A tyrosine is the only aromatic residue on the patch of flavodoxin considered here, where it sits in a helix among charged, polar and aliphatic neighbours. The target, from Desulfuromonadales, belongs to a family of small flavin-carrying electron transfer proteins.

Target sequence: MEKVAVIYGSTTGNTENVAQSIRELLGEDRADLINVASAGVEDFNRYRNLILGASTWGLGELQDDWDGKLALLKSADLKGKQIALFGLGDQQSYSETFLDGMGTLYETLLSCGVMPIGQWPSEGYSFGASTACVDGNFVGLALDEDTEPDKTEGRIRTWLKQLDTQWL

The binder is a 63-residue minibinder with two helices joined by a loop.

Starting sequence: MTILERFLSFAQQMIKRIEKAYERYLDRRLYGEDPDLDEEILKRLIKKFRRSSEIYLEAIERQ

The two are predicted to dock like this:
């Protein structure tokens, strides 16, 4: 298994903490952790395996650092990569825009000809609307550190186990 | 699912959000409240719809 780059955009630290947990579960020698605020195009280009993570803000807006880097992501050499997504949202307080930031990452990847791996069931969540939910499944791992933080570790472990055979 | 079908799913969700925000806008006007925040919310939703629609169009054209 080639290394996985865990590339995250975080404002309050919750997304960074999740990204750190993912790296630890993959293994220190199997994953690198990269803050998207400091990322250049080579941070996307040199890994064949990517995990991209972002929180949702405002009226369904992608986290600010990621929003400023979407052009960089579009310019990267993404062909043939395995790319998975995770998103943090608040299904109770922001029920109508749940995980829309991850939805924006998904849309961006589609415009680059990339279909992310690691879809996640929407059963067990309670939300009104999400652009990250397509045909009954989230386009990546759905996490809620505000409403149900106690489920995060188990969700990450299950998701990474599902992805284990798909990395390059 | 095709990229067009994914766009239609996105569009249906965004239309529902815009309709809901417009109802709040009208409700505030009816009860004499300042609708400026709801007008700004509507502008943001319309811009998001346009931005994402252009992204989906790019994806369709790449096929």
């Amino acid at each position: 298994m080639e290394k996985v780059a865990v590339i995250y955009g975080s404002t309050t630290g919750n997304t960074e903490n999740v990204a750190q947990s993912i790296r630890e579960l993959l293994g220190e020698d199997r994953a690198d952790l990269i803050n998207v605020a400091s990322a250049g195009v080579e941070d996307f280009n040199r890994y064949r395996n990517l995990i991209l993570g972002a929180s949702t803000w405002g009226l369904g807006e992608l986290q600010d650092d990621w929003d400023g880097k979407l052009a960089l992501l579009k310019s990267a050499d993404l062909k043939g990569k395995q790319i998975a997504l995770f998103g943090l949202g608040d299904q109770q307080s922001y029920s109508e825009t749940f995980l829309d930031g991850m939805g924006t990452l998904y849309e961006t990847l589609l415009s680059c000809g990339v279909m992310p791996i690691g879809q996640w069931p929407s059963e067990g969540y309670s939300f009104g609307a999400s652009t990250a939910c397509v045909d009954g499944n989230f386009v990546g791992l759905a996490l809620d550190e505000d409403t149900e933080p106690d489920k995060t570790e188990g969700r990450i472990r299950t998701w990474l186990k599902q992805l284990d055979t798909q990395w390059l | 699912m095709t990229i067009l079908e994914r766009f239609l799913s996105f569009a249906q969700q965004m239309i529902k959000r815009i309709e809901k925000a417009y109802e709040r806008y009208l409700d505030r006007r009816l009860y004499g409240e300042d609708p400026d925040l709801d007008e700004e919310i509507l502008k943001r939703l319309i811009k998001k719809f346009r931005r994402s629609s252009e992204i989906y169009l790019e994806a369709i054209e790449r096929q």

All structures and binding effects here come from computation, not measurement. The starting design has no reliable pose on the target, and each variant is built on the best design so far and compared with it.

## Variant 1

F10Y in helix 1, with I55S and Y56Q in helix 2, is predicted to impair binding. The swaps make three largely hydrophobic side chains more polar, but with no dependable pose before or after, the cause is unclear.

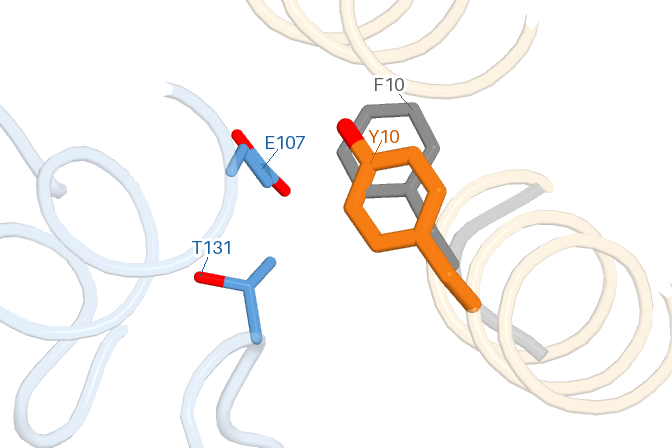
F10Y near target Glu107 and Thr131, with the old side chain in gray, the new one in orange and target residues in blue. Here and below, any dashes link polar atoms that lie close in one sampled model; the text goes by what most predictions agree on, which may be fewer bonds.

## Variant 2

With M14S in helix 1 and R44K and R62M in helix 2, predicted affinity holds about level. The binder's placement remains uncertain, so this says little about what these positions need. The swaps are dropped.

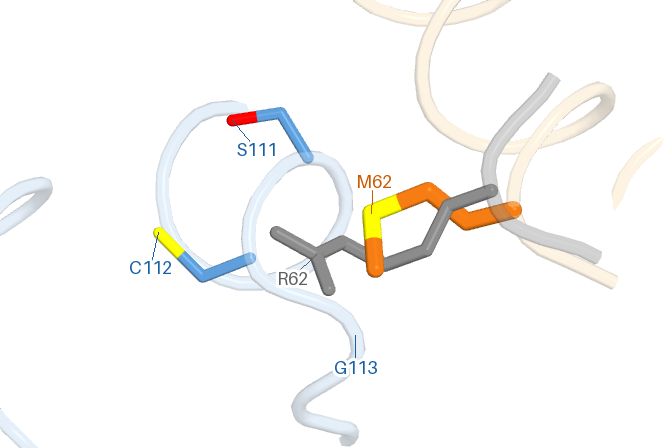
R62M near target Ser111, Cys112 and Gly113.

## Variant 3

F10W plus R62K ranks lower. One swap enlarges an aromatic ring and the other keeps a positive charge, but there are no trustworthy contacts to explain the result.

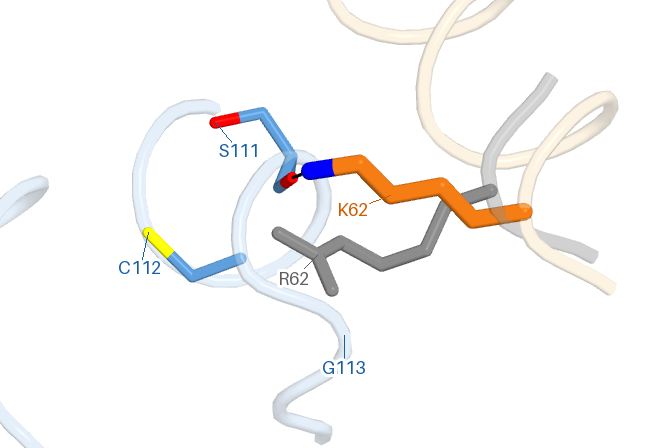
R62K near target Ser111, Cys112 and Gly113.

## Variant 4

Predicted affinity falls with R17E, K48L and R51W. Together they remove positive charges from both helices, which may suit this acidic target poorly, though the pose is still unresolved.

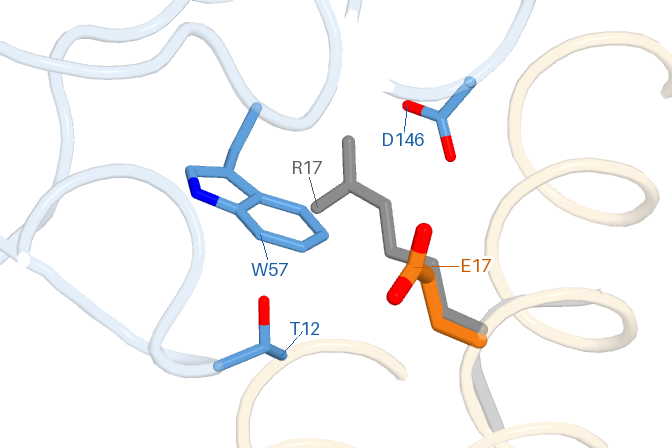
R17E with the old binder laid onto the new pose, near target Thr12, Trp57 and Asp146.

## Variant 5

Y31K leaves the ranking essentially unchanged. Trading a ring for a charge in the binder's loop does not settle the pose, and the starting design remains the best so far.

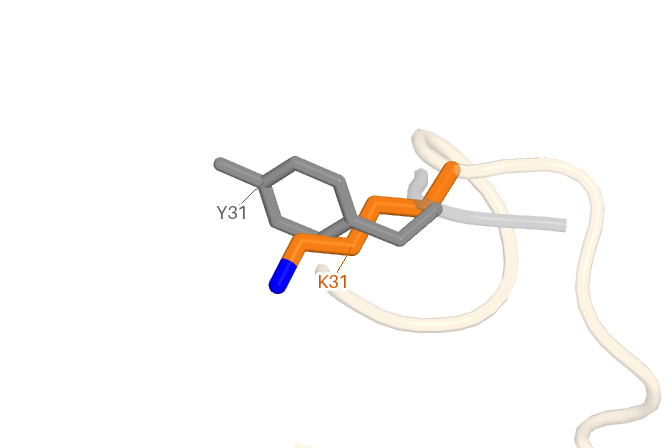
Y31K, with no target residue close enough to be drawn.

## Variant 6

Q13E and Y56W together are predicted to improve binding, and a well-defined pose appears. In helix 1, Glu13 rests against target Ala129. In helix 2, Trp56 lies against target Tyr106, Glu107 and Leu110 and hydrogen-bonds to Glu107.

Tryptophan offers a broad ring and an NH donor, a plausible match for a greasy patch beside an acid. Neither swap is tested alone, so they share the credit, and both are carried forward.

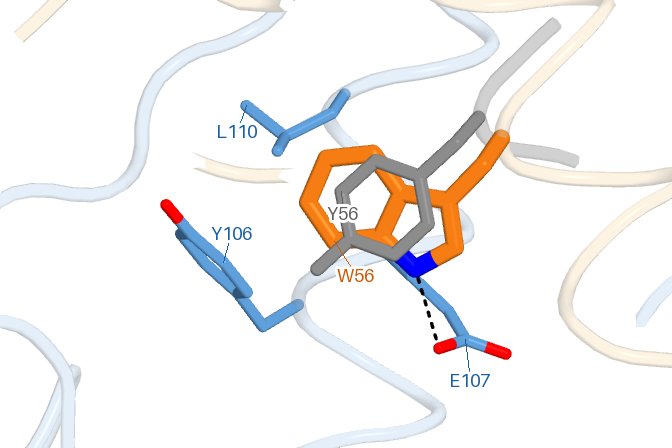
Y56W beside target Tyr106, Glu107 and Leu110.

## Variant 7

M1F ranks lower. The binder's terminal Met1 lies against target Val134 and Asp135, and with phenylalanine the pose becomes unreliable. A flexible chain may fit this spot better than a rigid ring.

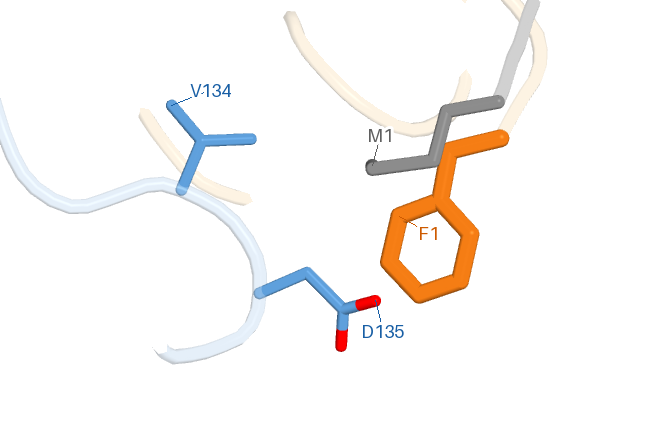
M1F beside target Val134 and Asp135.

## Variant 8

Combining M1Y with A59L sharply lowers predicted affinity, and the binder no longer docks convincingly. Position 1 again takes a ring, while leucine replaces the small Ala59, which sits against target Leu110 and Ser111 in the best design so far. Crowding at either place could be responsible.

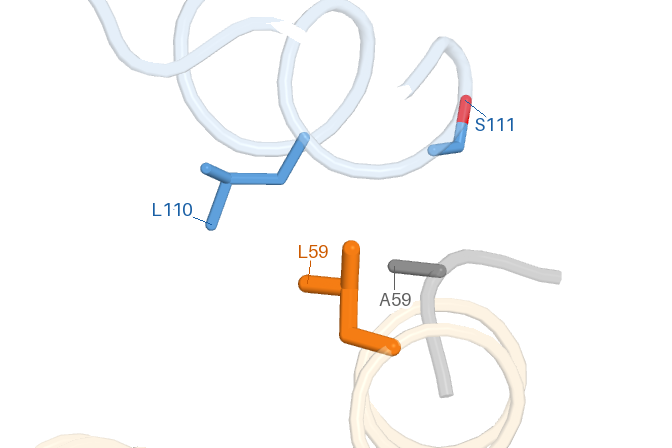
A59L beside target Leu110 and Ser111.

## Variant 9

E13R with R62M ranks far lower, with no clear pose. The first swap reverses the charge beside target Ala129. The second removes Arg62, which lies along target Ser111, Cys112 and Gly113 and hydrogen-bonds to the Cys112 backbone.

Methionine cannot donate that bond. R62M was part of an unchanged result in variant 2, but there was then no settled interface to lose.

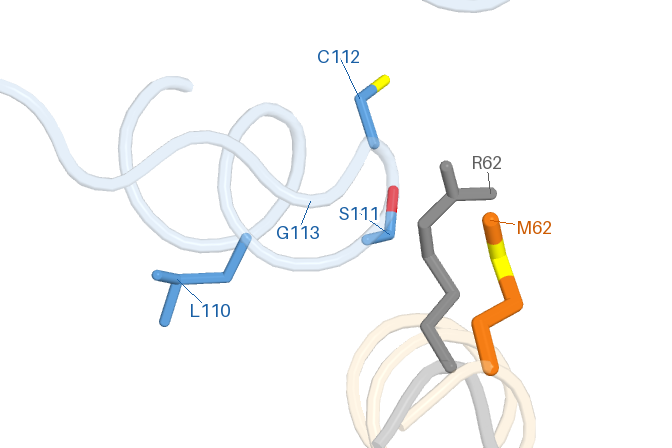
R62M laid onto the earlier design's pose, beside target Leu110, Ser111, Cys112 and Gly113.

## Variant 10

R6F, E13I and R17F are predicted to impair binding severely, leaving the placement in doubt. Before the swaps, Arg6 hydrogen-bonds to target Tyr106 and touches Met115, and Glu13 meets Ala129. Arg17 bonds to the target's Glu96 backbone, touches Thr97 and forms a salt bridge with Asp100. Hydrophobic replacements cannot make these polar links, which probably contributes to the loss.

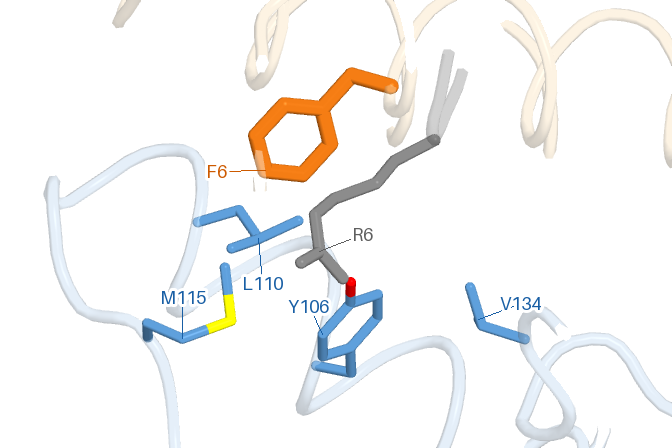
R6F laid onto the earlier design's pose, beside target Tyr106, Leu110, Met115 and Val134.

## Variant 11

With M14V, K20E and K48L, predicted affinity falls steeply and the pose is lost. Met14 only grazes target Thr131, but the lysines form salt bridges, Lys20 with target Glu96 and Lys48 with Asp100. Lys48 also bonds to the target's Gly60 backbone. Neither glutamate nor leucine can pair with those acids, a likely cost, though the swaps are not separated.

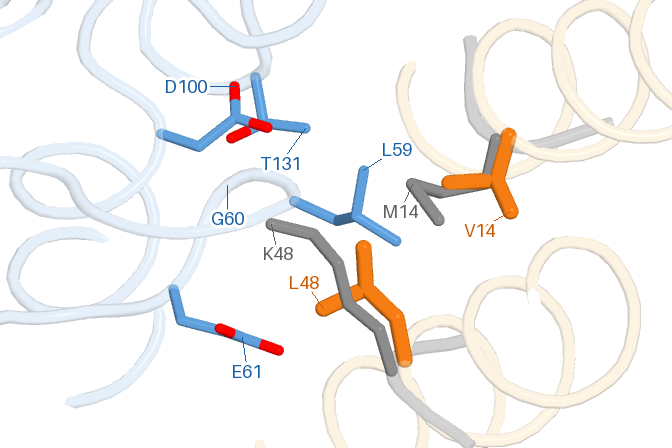
K48L and M14V laid onto the earlier design's pose, near target Leu59, Gly60, Glu61, Asp100 and Thr131.

## Variant 12

I55L ranks far higher. Ile55 contacts target Glu107, whereas Leu55 also reaches Lys74, Thr108 and Ser111. Nearby, the binder's Glu58 gains contact with Ser111 as Ala59 loses it.

Leucine branches farther from the backbone than isoleucine and favors helices more, which may let it settle more fully against the target's helical surface. The swap is kept.

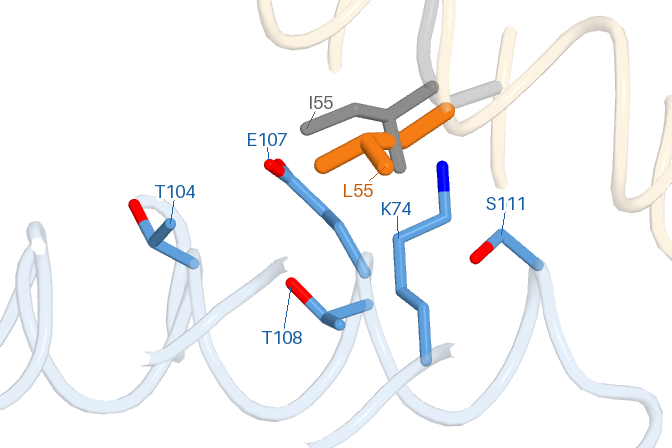
I55L among target Lys74, Thr104, Glu107, Thr108 and Ser111.

## Variant 13

Predicted affinity drops heavily with M14R, Y31K and D38P. Arg14 only brushes target Thr131, as methionine does, and positions 31 and 38 make no lasting contact, although proline may disturb helix 2.

The interface shifts elsewhere. The binder's Met1, Ile3 and Arg6 lose links to target Asp135, Leu110 and Tyr106, respectively, while Lys20 gains contact with Glu96, and Leu45 and Lys48 with Leu59.

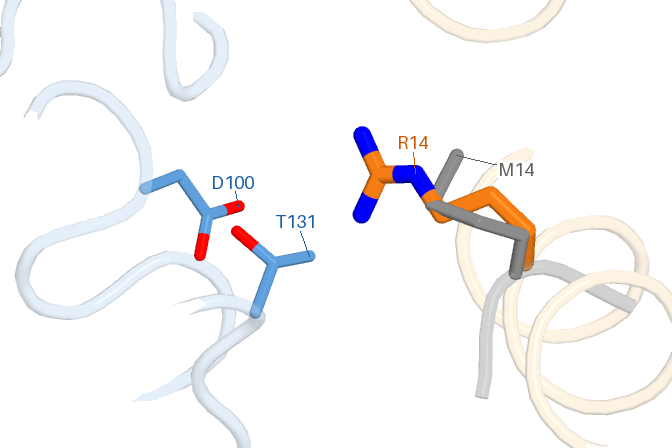
M14R near target Asp100 and Thr131.

## Variant 14

F10H makes little difference to predicted binding. Phe10 rests on target Thr131, while His10 instead hydrogen-bonds to Glu107. The binder's Ser52 loses its own bond to Glu107, and Arg6 gains contact with target Val134. The gains and losses seem to cancel, and Phe10 stays.

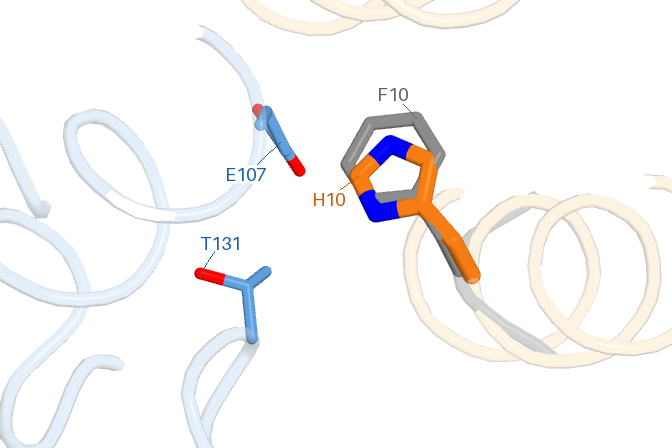
F10H near target Glu107 and Thr131.

## Variant 15

M14R paired with D34F ranks much lower and gives no credible pose. In the best design so far, Met14 hardly meets target Thr131 and the loop's Asp34 has no stable target contact, so lost contacts at these positions do not explain it.

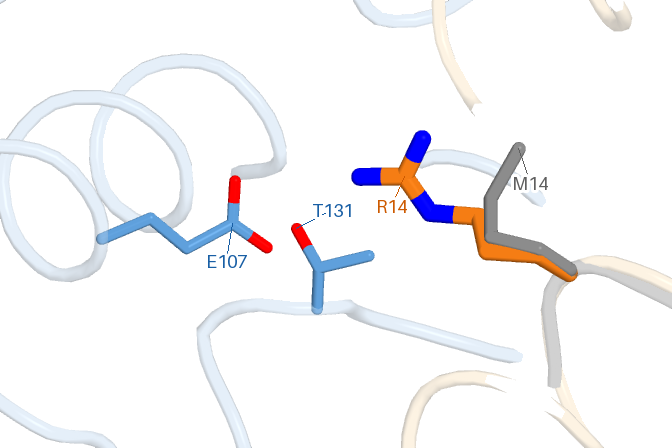
M14R near target Glu107 and Thr131.

## Variant 16

Predicted affinity rises with E19L, E33P and I41V. Positions 19 and 33 make no persistent target contact before or after, and Val41 rests on target Leu59 just as isoleucine does. Arg6 gains contact with target Val134, while Lys20 loses its salt bridge to Glu96.

These contacts do not account for the gain. Proline might stiffen the loop, and removing two glutamates might ease repulsion from the acidic target. All three swaps are carried forward.

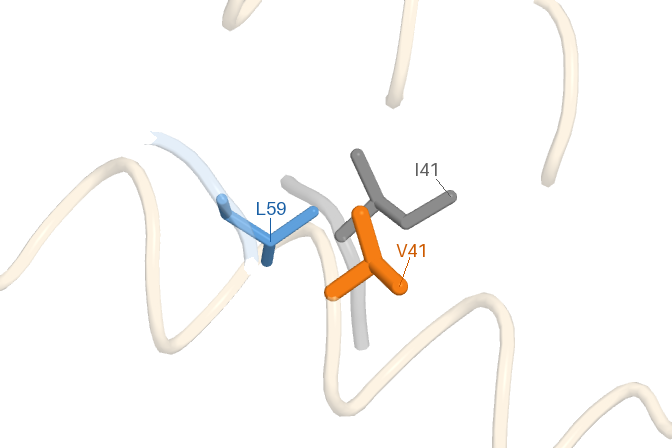
I41V beside target Leu59.

## Variant 17

M14R on its own is predicted to impair binding greatly. Contact with target Thr131 stays marginal, but the binder's Ile3, Arg17 and Leu55 lose contact with target Leu110, Thr97 and Lys74, respectively. Losses on both helices suggest that arginine here upsets how the binder sits. It may also explain much of the decline in variants 13 and 15.

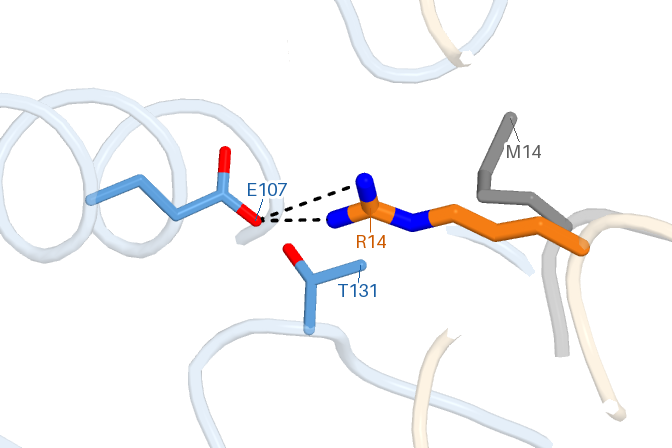
M14R near target Glu107 and Thr131.

## Variant 18

M14R, A21L and E61L together rank far lower. Arg14 now forms a salt bridge with target Asp100, which Lys48 also leans against, while binder positions 21 and 61 remain without steady contacts. Arg17 again loses target Thr97, and Leu55 loses Lys74. The new ion pair apparently cannot offset the disturbance.

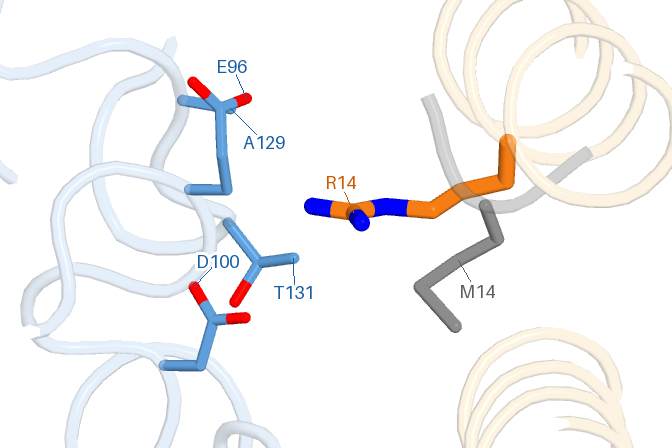
M14R near target Glu96, Asp100, Ala129 and Thr131.

## What this target wants

The best design overall is variant 16, which carries Q13E, E19L, E33P, I41V, I55L and Y56W. It ranks far above the start and has a confidently predicted interface.

Final sequence: MTILERFLSFAQEMIKRILKAYERYLDRRLYGPDPDLDEEVLKRLIKKFRRSSELWLEAIERQ

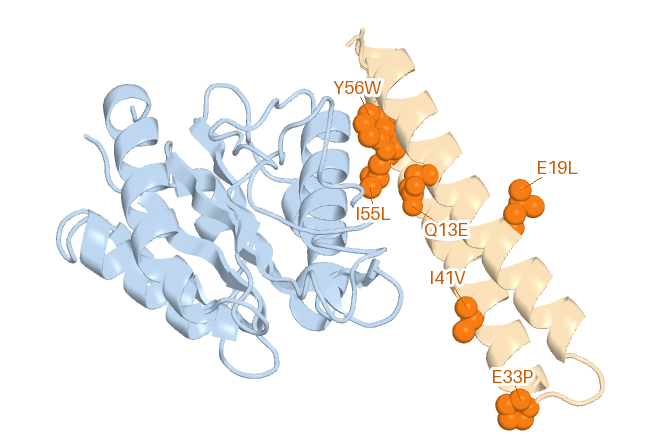
The final complex, with the target in pale blue, the binder in pale orange and side chains that differ from the start as orange spheres.

The predictions favor hydrophobic packing by binder helix 2 against the target helix running from Tyr106 to Ser111. Leucine at 55 has the clearest support as a single swap. Tryptophan at 56 adds broad contact and a hydrogen bond to target Glu107, which Ser52 also bonds. Ala59 and Ile3 meet target Leu110, while Val41 covers target Leu59.

Around this core, the modelled interface favors positive side chains facing the target's acids: Arg17 and Lys48 at Asp100, Arg44 at Glu61, and Arg51 at Asp67. The binder's Glu58 pairs with target Lys74. Arg6 hydrogen-bonds to target Tyr106, and Arg62 now bonds to the Ser111 backbone. At position 10, phenylalanine and histidine fare about equally.

The predictions argue against a ring at position 1 and arginine at 14, even when that arginine finds a salt bridge. They also disfavor extra bulk at 59 and hydrophobic replacements for the basic residues at 6, 17, 48 and 62, though that evidence comes only from combined swaps.